# An antibody Fv against a DUF1330 protein

A leucine on a loop of the target, a DUF1330 domain-containing protein from Alphaproteobacteria, meets both antibody chains. Acidic residues follow it into a helix, and nearby strands present arginines.

Target: MPKGYWVSAHRNLPDTDKYEAYAKLAVPAIEKNGGRFLVRSVTETAVENGLTGFRTVVIEFNSYEQAVAAYHSESYQNAVKELGGTQDRDFRIIEGN

Starting Fv: VH: EVQLVESGGGLVQPKGSLKLSCAASGFIFSWSEMNWVRQAPGKGLEWVARILDEDNNYVTYYADSVKDRFTISRDDSQSMLYLQMNNLKTEDTAMYYCVRGIFKYWGQGTSVTVSS VL: DIQMTQSPASLSASVGETVTITCRASGNINKAVAWFQQKQGKSPQLLVYNAKKLVDGVPSRFSGSGSGTQYSLKINSLQPEDFGSYYCQHLGLPSVTFGGGTKLEIK

Predicted complex (target, then binder):
């Protein structure tokens, strides 16, 4: 069964306090909804139009449908509210091979 | 409340060494990128070094002016940031600030004077 | 490394005036720009990050703008508490760079 993925390349840096508050809620919400962190790092190498200095996140789910449901879940959306619109993410939900 | 308290500054002779400390509290230290910034008397701000968080394997970066002479390090179990300064020069004379994250939180600084 | 050229180095203005401080990067920094205020004898305080985002609690008379290599901090209706030094900053990899600073004095 193909896996589902969150692929999020950040385009800016969020407010320090709001990101900490987001992460305190988001990490448990992601894990509760079946997510597994594969990548969560500051990008050091970028080519073409990629950006360095911002975080890249890749999270794996057991299915595409689970990945979509996790994003829209109440627990994850409560975490998103803590960001207060301070972060710009190129955030894609996609099915694997 | 976020608090950053620097210590370890003082008077030191050229080519000497000094180790600065920063005690941190009020946030999850192991989740934070940390920096040292300095300001020479009457001069502007100069970034010195950065150390990334646990998820980024504590990767370090240095300004060219201090590379190979200064070492940034941290102890997450004690929420401490350090700056080991070796082969000090008179141009290293400055107030040294401990700084968190996107530079939103600064300590009050510790003064280093390098003089014969 | 990115260099940040800040101007003017000093500026005198009266209360109620509008002032603009500029910063030019030696390469495209994709709005990874912050602005700081430093009052004499104090640590710097972050005003603006990501080129135009105001830190909570910073008065709305402060605004940041710009893109690419050119960025500005504007202070509308200058107040007595606004004098001090201002610095732009690029927060990047492998290095972080501050502009040379602008000393804002009230006439």
């Amino acid at each position: 069964m193909p896996k589902g993925y969150w692929v999020s390349a950040h385009r800016n840096l969020p407010d320090t306090d709001k990101y900490e508050a987001y992460a305190k809620l988001a990490v448990p919400a992601i894990e509760k909804n079946g997510g597994r962190f594969l990548v969560r790092s500051v990008t050091e190498t970028a080519v073409e139009n990629g950006l360095t200095g911002f975080r890249t996140v890749v999270i794996e789910f057991n299915s595409y449908e689970q990945a979509v449901a996790a994003y829209h879940s109440e627990s994850y959306q409560n975490a998103v509210k803590e960001l207060g619109g301070t972060q710009d993410r190129d955030f894609r939900i996609i099915e694997g091979n | 409340e976020v608090q950053l308290v620097e210590s370890g500054g003082g008077l030191v002779q050229p080519k000497g060494s000094l180790k600065l400390s920063c005690a941190a509290s009020g946030f999850i230290f192991s989740w934070s990128e940390m920096n040292w910034v300095r300001q020479a008397p009457g001069k502007g701000l100069e970034w010195v070094a950065r150390i990334l968080d646990e998820d980024n394997n504590y990767v370090t970066y240095y300004a060219d002016s201090v590379k190979d002479r200064f070492t940034i390090s941290r102890d997450d179990s004690q929420s401490m940031l350090y700056l080991q300064m070796n082969n000090l020069k008179t141009e290293d004379t400055a107030m040294y600030y401990c700084v968190r994250g996107i530079f939103k939180y600064w300590g009050q600084g510790t003064s280093v004077t390098v003089s014969s | 490394d990115i260099q940040m050229t800040q101007s003017p180095a000093s500026l005198s203005a009266s209360v109620g005036e509008t002032v603009t401080i500029t910063c030019r990067a030696s390469g495209n920094i994709n709005k990874a720009v912050a602005w700081f205020q430093q009052k004499q004898g104090k640590s710097p305080q972050l005003l603006v990050y990501n080129a135009k985002k105001l830190v909570d609690g910073v008065p709305s008379r402060f605004s940041g703008s710009g893109s690419g290599t050119q960025y500005s901090l504007k202070i509308n209706s200058l107040q007595p508490e606004d004098f001090g030094s201002y610095y732009c900053q690029h927060l990047g990899l492998p290095s972080v760079t501050f502009g040379g600073g602008t000393k804002l004095e009230i006439k």

All structures and effects here are computed, and none has been confirmed by experiment. Numbering is sequential along each chain. Antibody residues are labelled heavy or light, and the rest are the target's. Each mutant is built on the reference, the best design so far.

## The strand edge and the acidic patch

Think of N to G at heavy position 56, with Y to T at light position 49, as a predicted downgrade to binding. Heavy N56 lies against S41 and V42 and hydrogen-bonds to the V42 backbone, while light Y49 rests on D15. The smaller residues keep none of this, so either could be responsible.

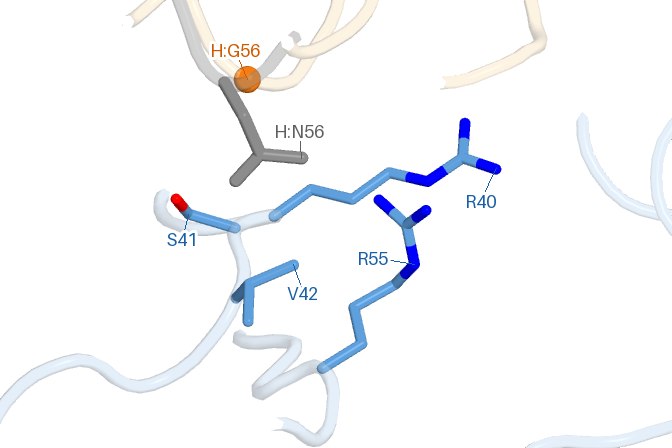
Heavy N to G at position 56 near R40, S41, V42 and R55, with the old side chain gray, the new orange and target residues blue. Each close-up shows one of several predicted models, with close polar atoms joined by dashes; the discussion ignores those that don't recur across predictions.

The model says R to M at heavy position 100, with I to V at heavy position 102, greatly weakens the interface. In the reference, heavy R100 pairs with D17 and E20, and heavy I102 touches L13. The mutant cannot be placed reliably, though methionine's lack of charge is a plausible cause.

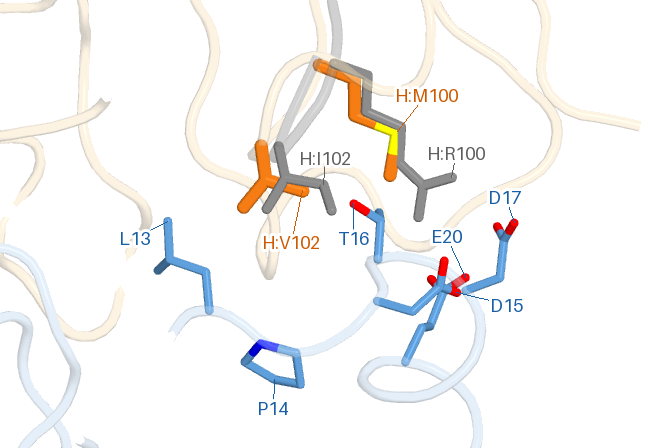
Heavy R to M at position 100 and I to V at position 102, with L13, D17 and E20.

With D to G at heavy position 55 and N to E at light position 30, predicted binding is worse than the reference's. Light E30 still touches L51, but glycine gives up the salt bridge to R40. The neighbouring link from heavy D53 to R55 also goes, suggesting a wider loosening of CDR-H2.

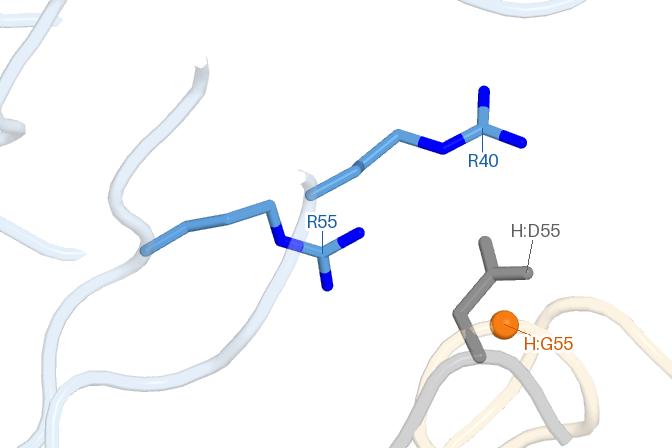
Heavy D to G at position 55, with R40 and R55.

Expected binding decreases with L to I at heavy position 52 and D to S at light position 56. Either heavy residue only grazes V42. The clearer difference is that serine loses the salt bridge to K18, although heavy N56 also slips off V42.

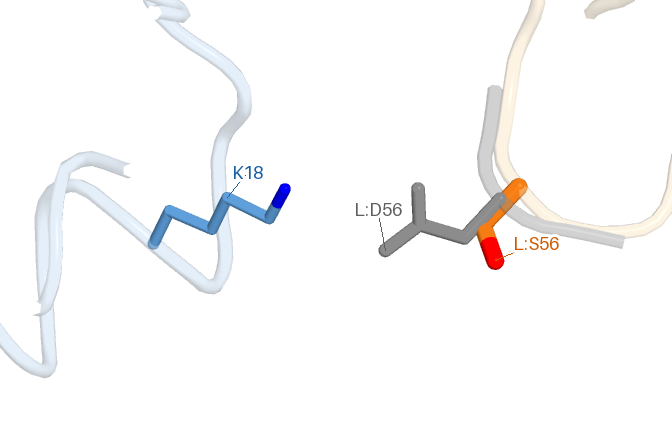
Light D to S at position 56, with K18.

## Around L13 and F54

Think of A to V at light position 32, with L to D at light position 91, as a predicted upgrade. Alanine hardly reaches F54, whereas valine contacts both F54 and L13, probably filling a hydrophobic gap. Light D91 touches L13 as the leucine did, and its contribution cannot be separated. Both replacements enter the reference.

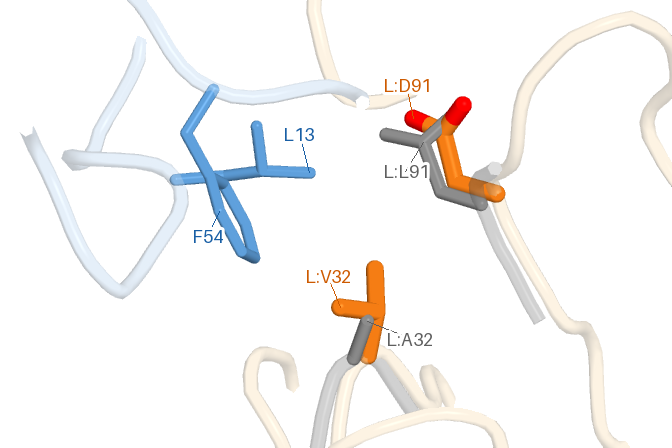
Light A to V at position 32 and L to D at position 91, with L13 and F54.

In the model, F to P at heavy position 27, with Y to L at light position 49, weakens the interface severely. Heavy F27 only skims E20, and light Y49 covers D15. No trustworthy complex emerges, so distortion of CDR-H1 by proline and loss of the tyrosine ring both remain conjectures.

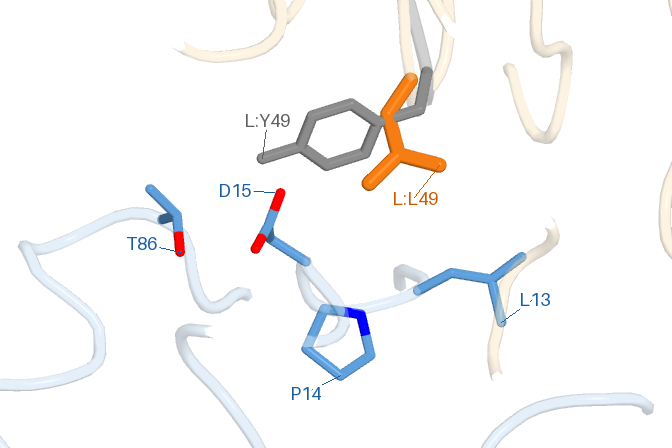
Light Y to L at position 49, with L13, P14, D15 and T86.

The form with G to H at heavy position 101 and V to N at light position 32 is predicted to bind worse than the reference. Heavy H101 gains a backbone hydrogen bond to T16, but light N32 keeps F54 and loses L13. A polar amide probably suits this greasy spot less than valine.

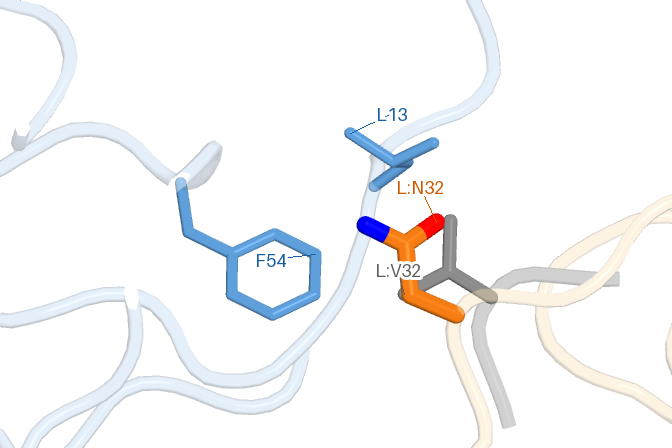
Light V to N at position 32, with L13 and F54.

## The arginines and the rim

Computed binding falls with E to D at heavy position 33 and D to E at heavy position 55. The shorter heavy D33 loses a marginal touch on V42, while heavy E55 keeps the R40 salt bridge and adds packing. Charges are conserved, and the contacts offer little explanation.

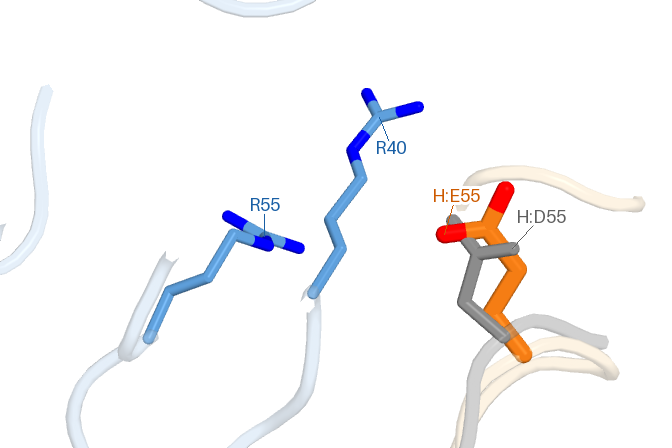
Heavy D to E at position 55, with R40 and R55.

Count as a predicted downgrade the mutant with F to M at heavy position 27, V to Y at heavy position 59, Y to H at light position 49 and K to P at light position 53. Heavy M27 remains peripheral, heavy Y59 gains E44, light H49 retains D15, and light P53 drops a faint contact with G85. Heavy R100 loses its bridge to D17, which may matter more.

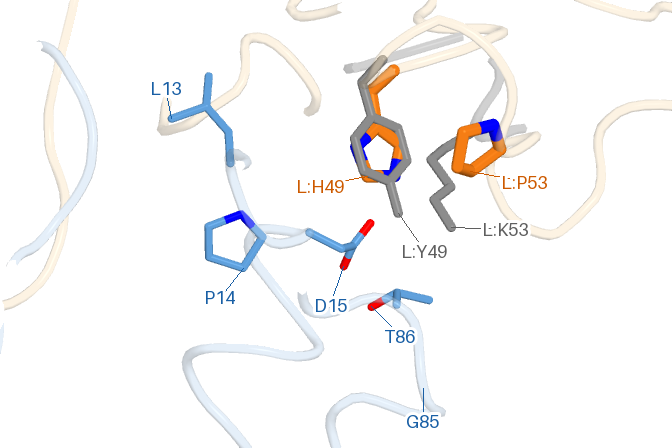
Light Y to H at position 49 and K to P at position 53, with D15, G85 and T86.

The model says D to E at heavy position 53, with D to T at light position 91, weakens the interface. The R55 salt bridge and the L13 contact both survive the respective replacements, so the contacts leave this unexplained.

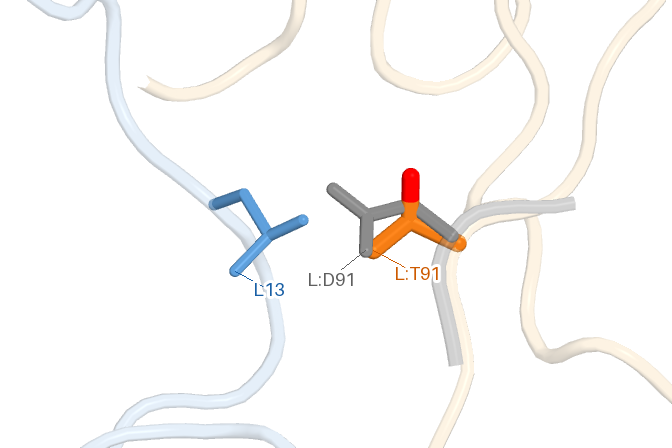
Light D to T at position 91, with L13.

## The L13 loop and the V42 strand

With D to I at heavy position 53 and G to F at heavy position 101, predicted binding is better than the reference's. Isoleucine surrenders the R55 salt bridge, but heavy E33 takes it over. Where glycine only brushed T16, phenylalanine lies against L13 and P14. That burial plausibly outweighs the links CDR-H3 loses to T16 and D15. Both replacements are carried forward.

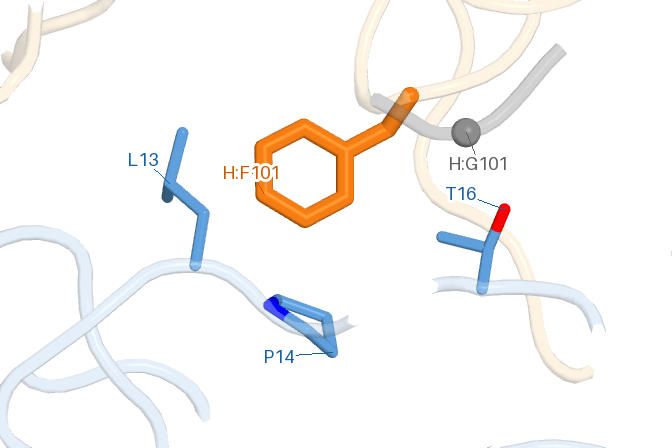
Heavy G to F at position 101, with L13, P14 and T16.

Expected binding drops sharply with S to E at heavy position 30 and N to S at heavy position 56. Heavy position 30 stays clear of the target either way. Heavy N56 packs against S41 and V42 and hydrogen-bonds to E44 and the V42 backbone, whereas serine manages only a bond to S41. That loss may contribute, at least in this setting.

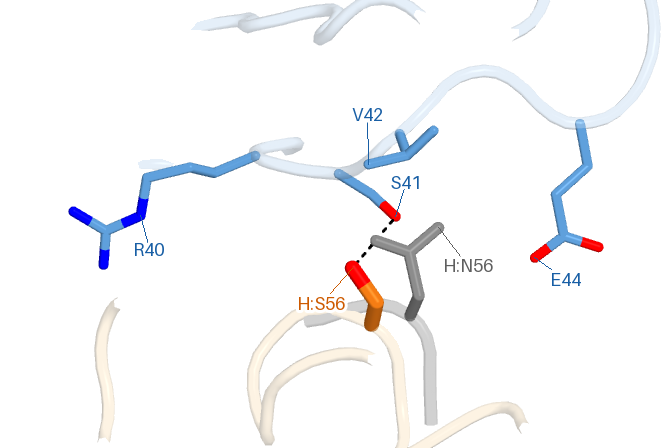
Heavy N to S at position 56, with S41, V42 and E44.

Think of I to D at heavy position 53, N to S at heavy position 56, N to R at light position 30 and L to F at light position 93 as a predicted upgrade together. Heavy D53 reclaims R55, and this time heavy S56 bonds to the V42 backbone, so serine can be accommodated. Light R30 trades a glancing touch on L51 for packing against F54 and a bond to the T52 backbone. Light F93 spreads from G53 across V42, E44 and T52. The broader light-chain footprint is a likely but unisolated cause, and this mutant becomes the reference.

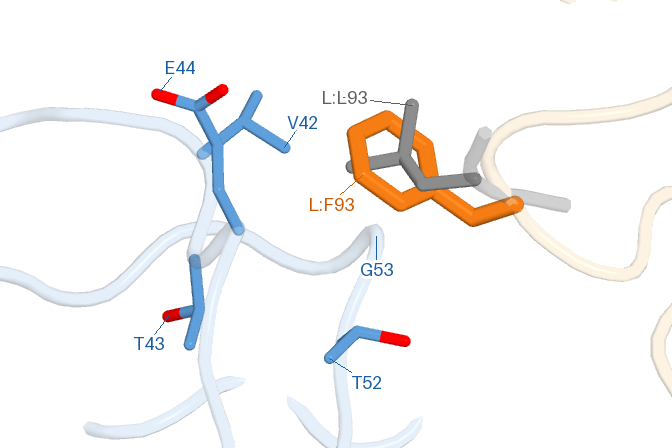
Light L to F at position 93, with V42, E44, T52 and G53.

## From N12 to the helix

The model has Y to V at heavy position 105, with N to Y at light position 50, weakening the interface greatly. Valine loses the tyrosine's packing and hydrogen bond with D17. Light Y50 lies against N12, abandoning the asparagine's bond to the L13 backbone. Light R30 and light V32 also lose contacts, as though the bulkier ring displaces the chain.

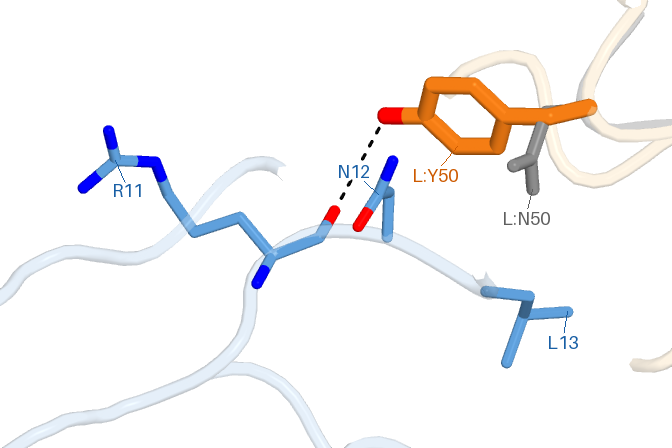
Light N to Y at position 50, with R11, N12 and L13.

The form with W to T at heavy position 31, R to H at heavy position 100, F to S at heavy position 101 and K to Q at light position 53 is predicted to bind far worse than the reference. Heavy T31 loses the tryptophan's cover of E20, A23 and K24. Heavy H100 reaches T16 instead of D17 and E20, heavy S101 leaves L13, and light position 53 stays marginal. Packing and charge pairing vanish together, so blame cannot be apportioned.

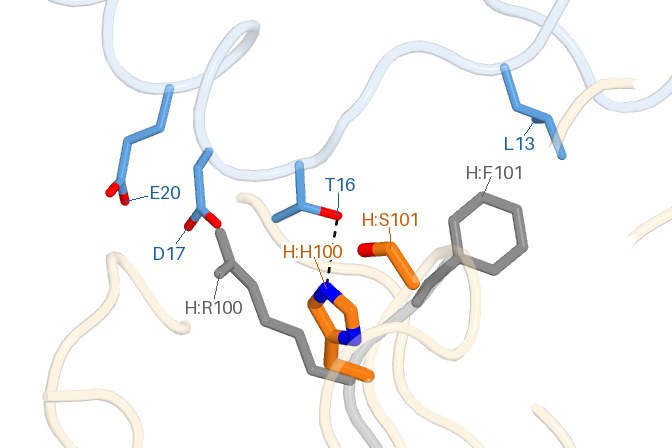
Heavy R to H at position 100 and F to S at position 101, with L13, T16, D17 and E20.

## What the target wants

The best design, predicted to bind far better than the start, differs from it by heavy S56 and F101 and light R30, V32, D91 and F93.

Final Fv: VH: EVQLVESGGGLVQPKGSLKLSCAASGFIFSWSEMNWVRQAPGKGLEWVARILDEDSNYVTYYADSVKDRFTISRDDSQSMLYLQMNNLKTEDTAMYYCVRFIFKYWGQGTSVTVSS VL: DIQMTQSPASLSASVGETVTITCRASGNIRKVVAWFQQKQGKSPQLLVYNAKKLVDGVPSRFSGSGSGTQYSLKINSLQPEDFGSYYCQHDGFPSVTFGGGTKLEIK

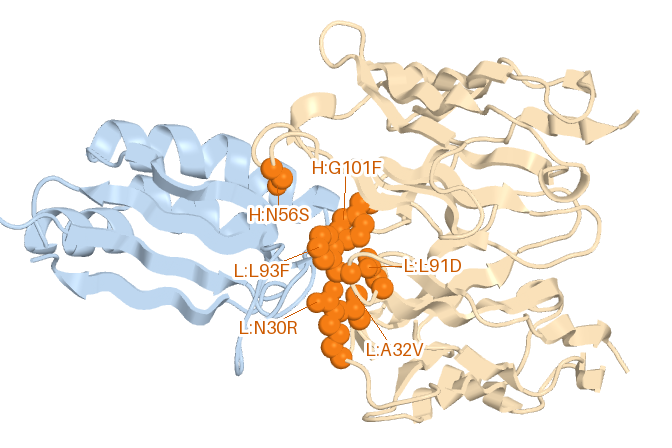
The final complex, with the target pale blue, the binder pale orange and side chains that differ from the start as orange spheres.

Although no replacement is tested alone, the predictions favor hydrophobic side chains around L13, from heavy F101, heavy I102 and light V32, and aromatic cover from light F93 over V42 and G53, light Y49 over D15 and heavy W31 on the helix. They favor complementary charges: heavy R100 and K104 against D15, D17 and E20, heavy D55 against R40, light D56 against K18, and an acid at heavy position 53 or 33 for R55. Hydrogen bonds complete the fit, from light N50, light R30 and heavy position 56 to the target backbone, and from heavy Y105 to D17.

The predictions argue against neutralizing heavy position 100, stripping CDR-H2 side chains to glycine, shrinking the contacting aromatics, making light position 32 polar or enlarging light position 50.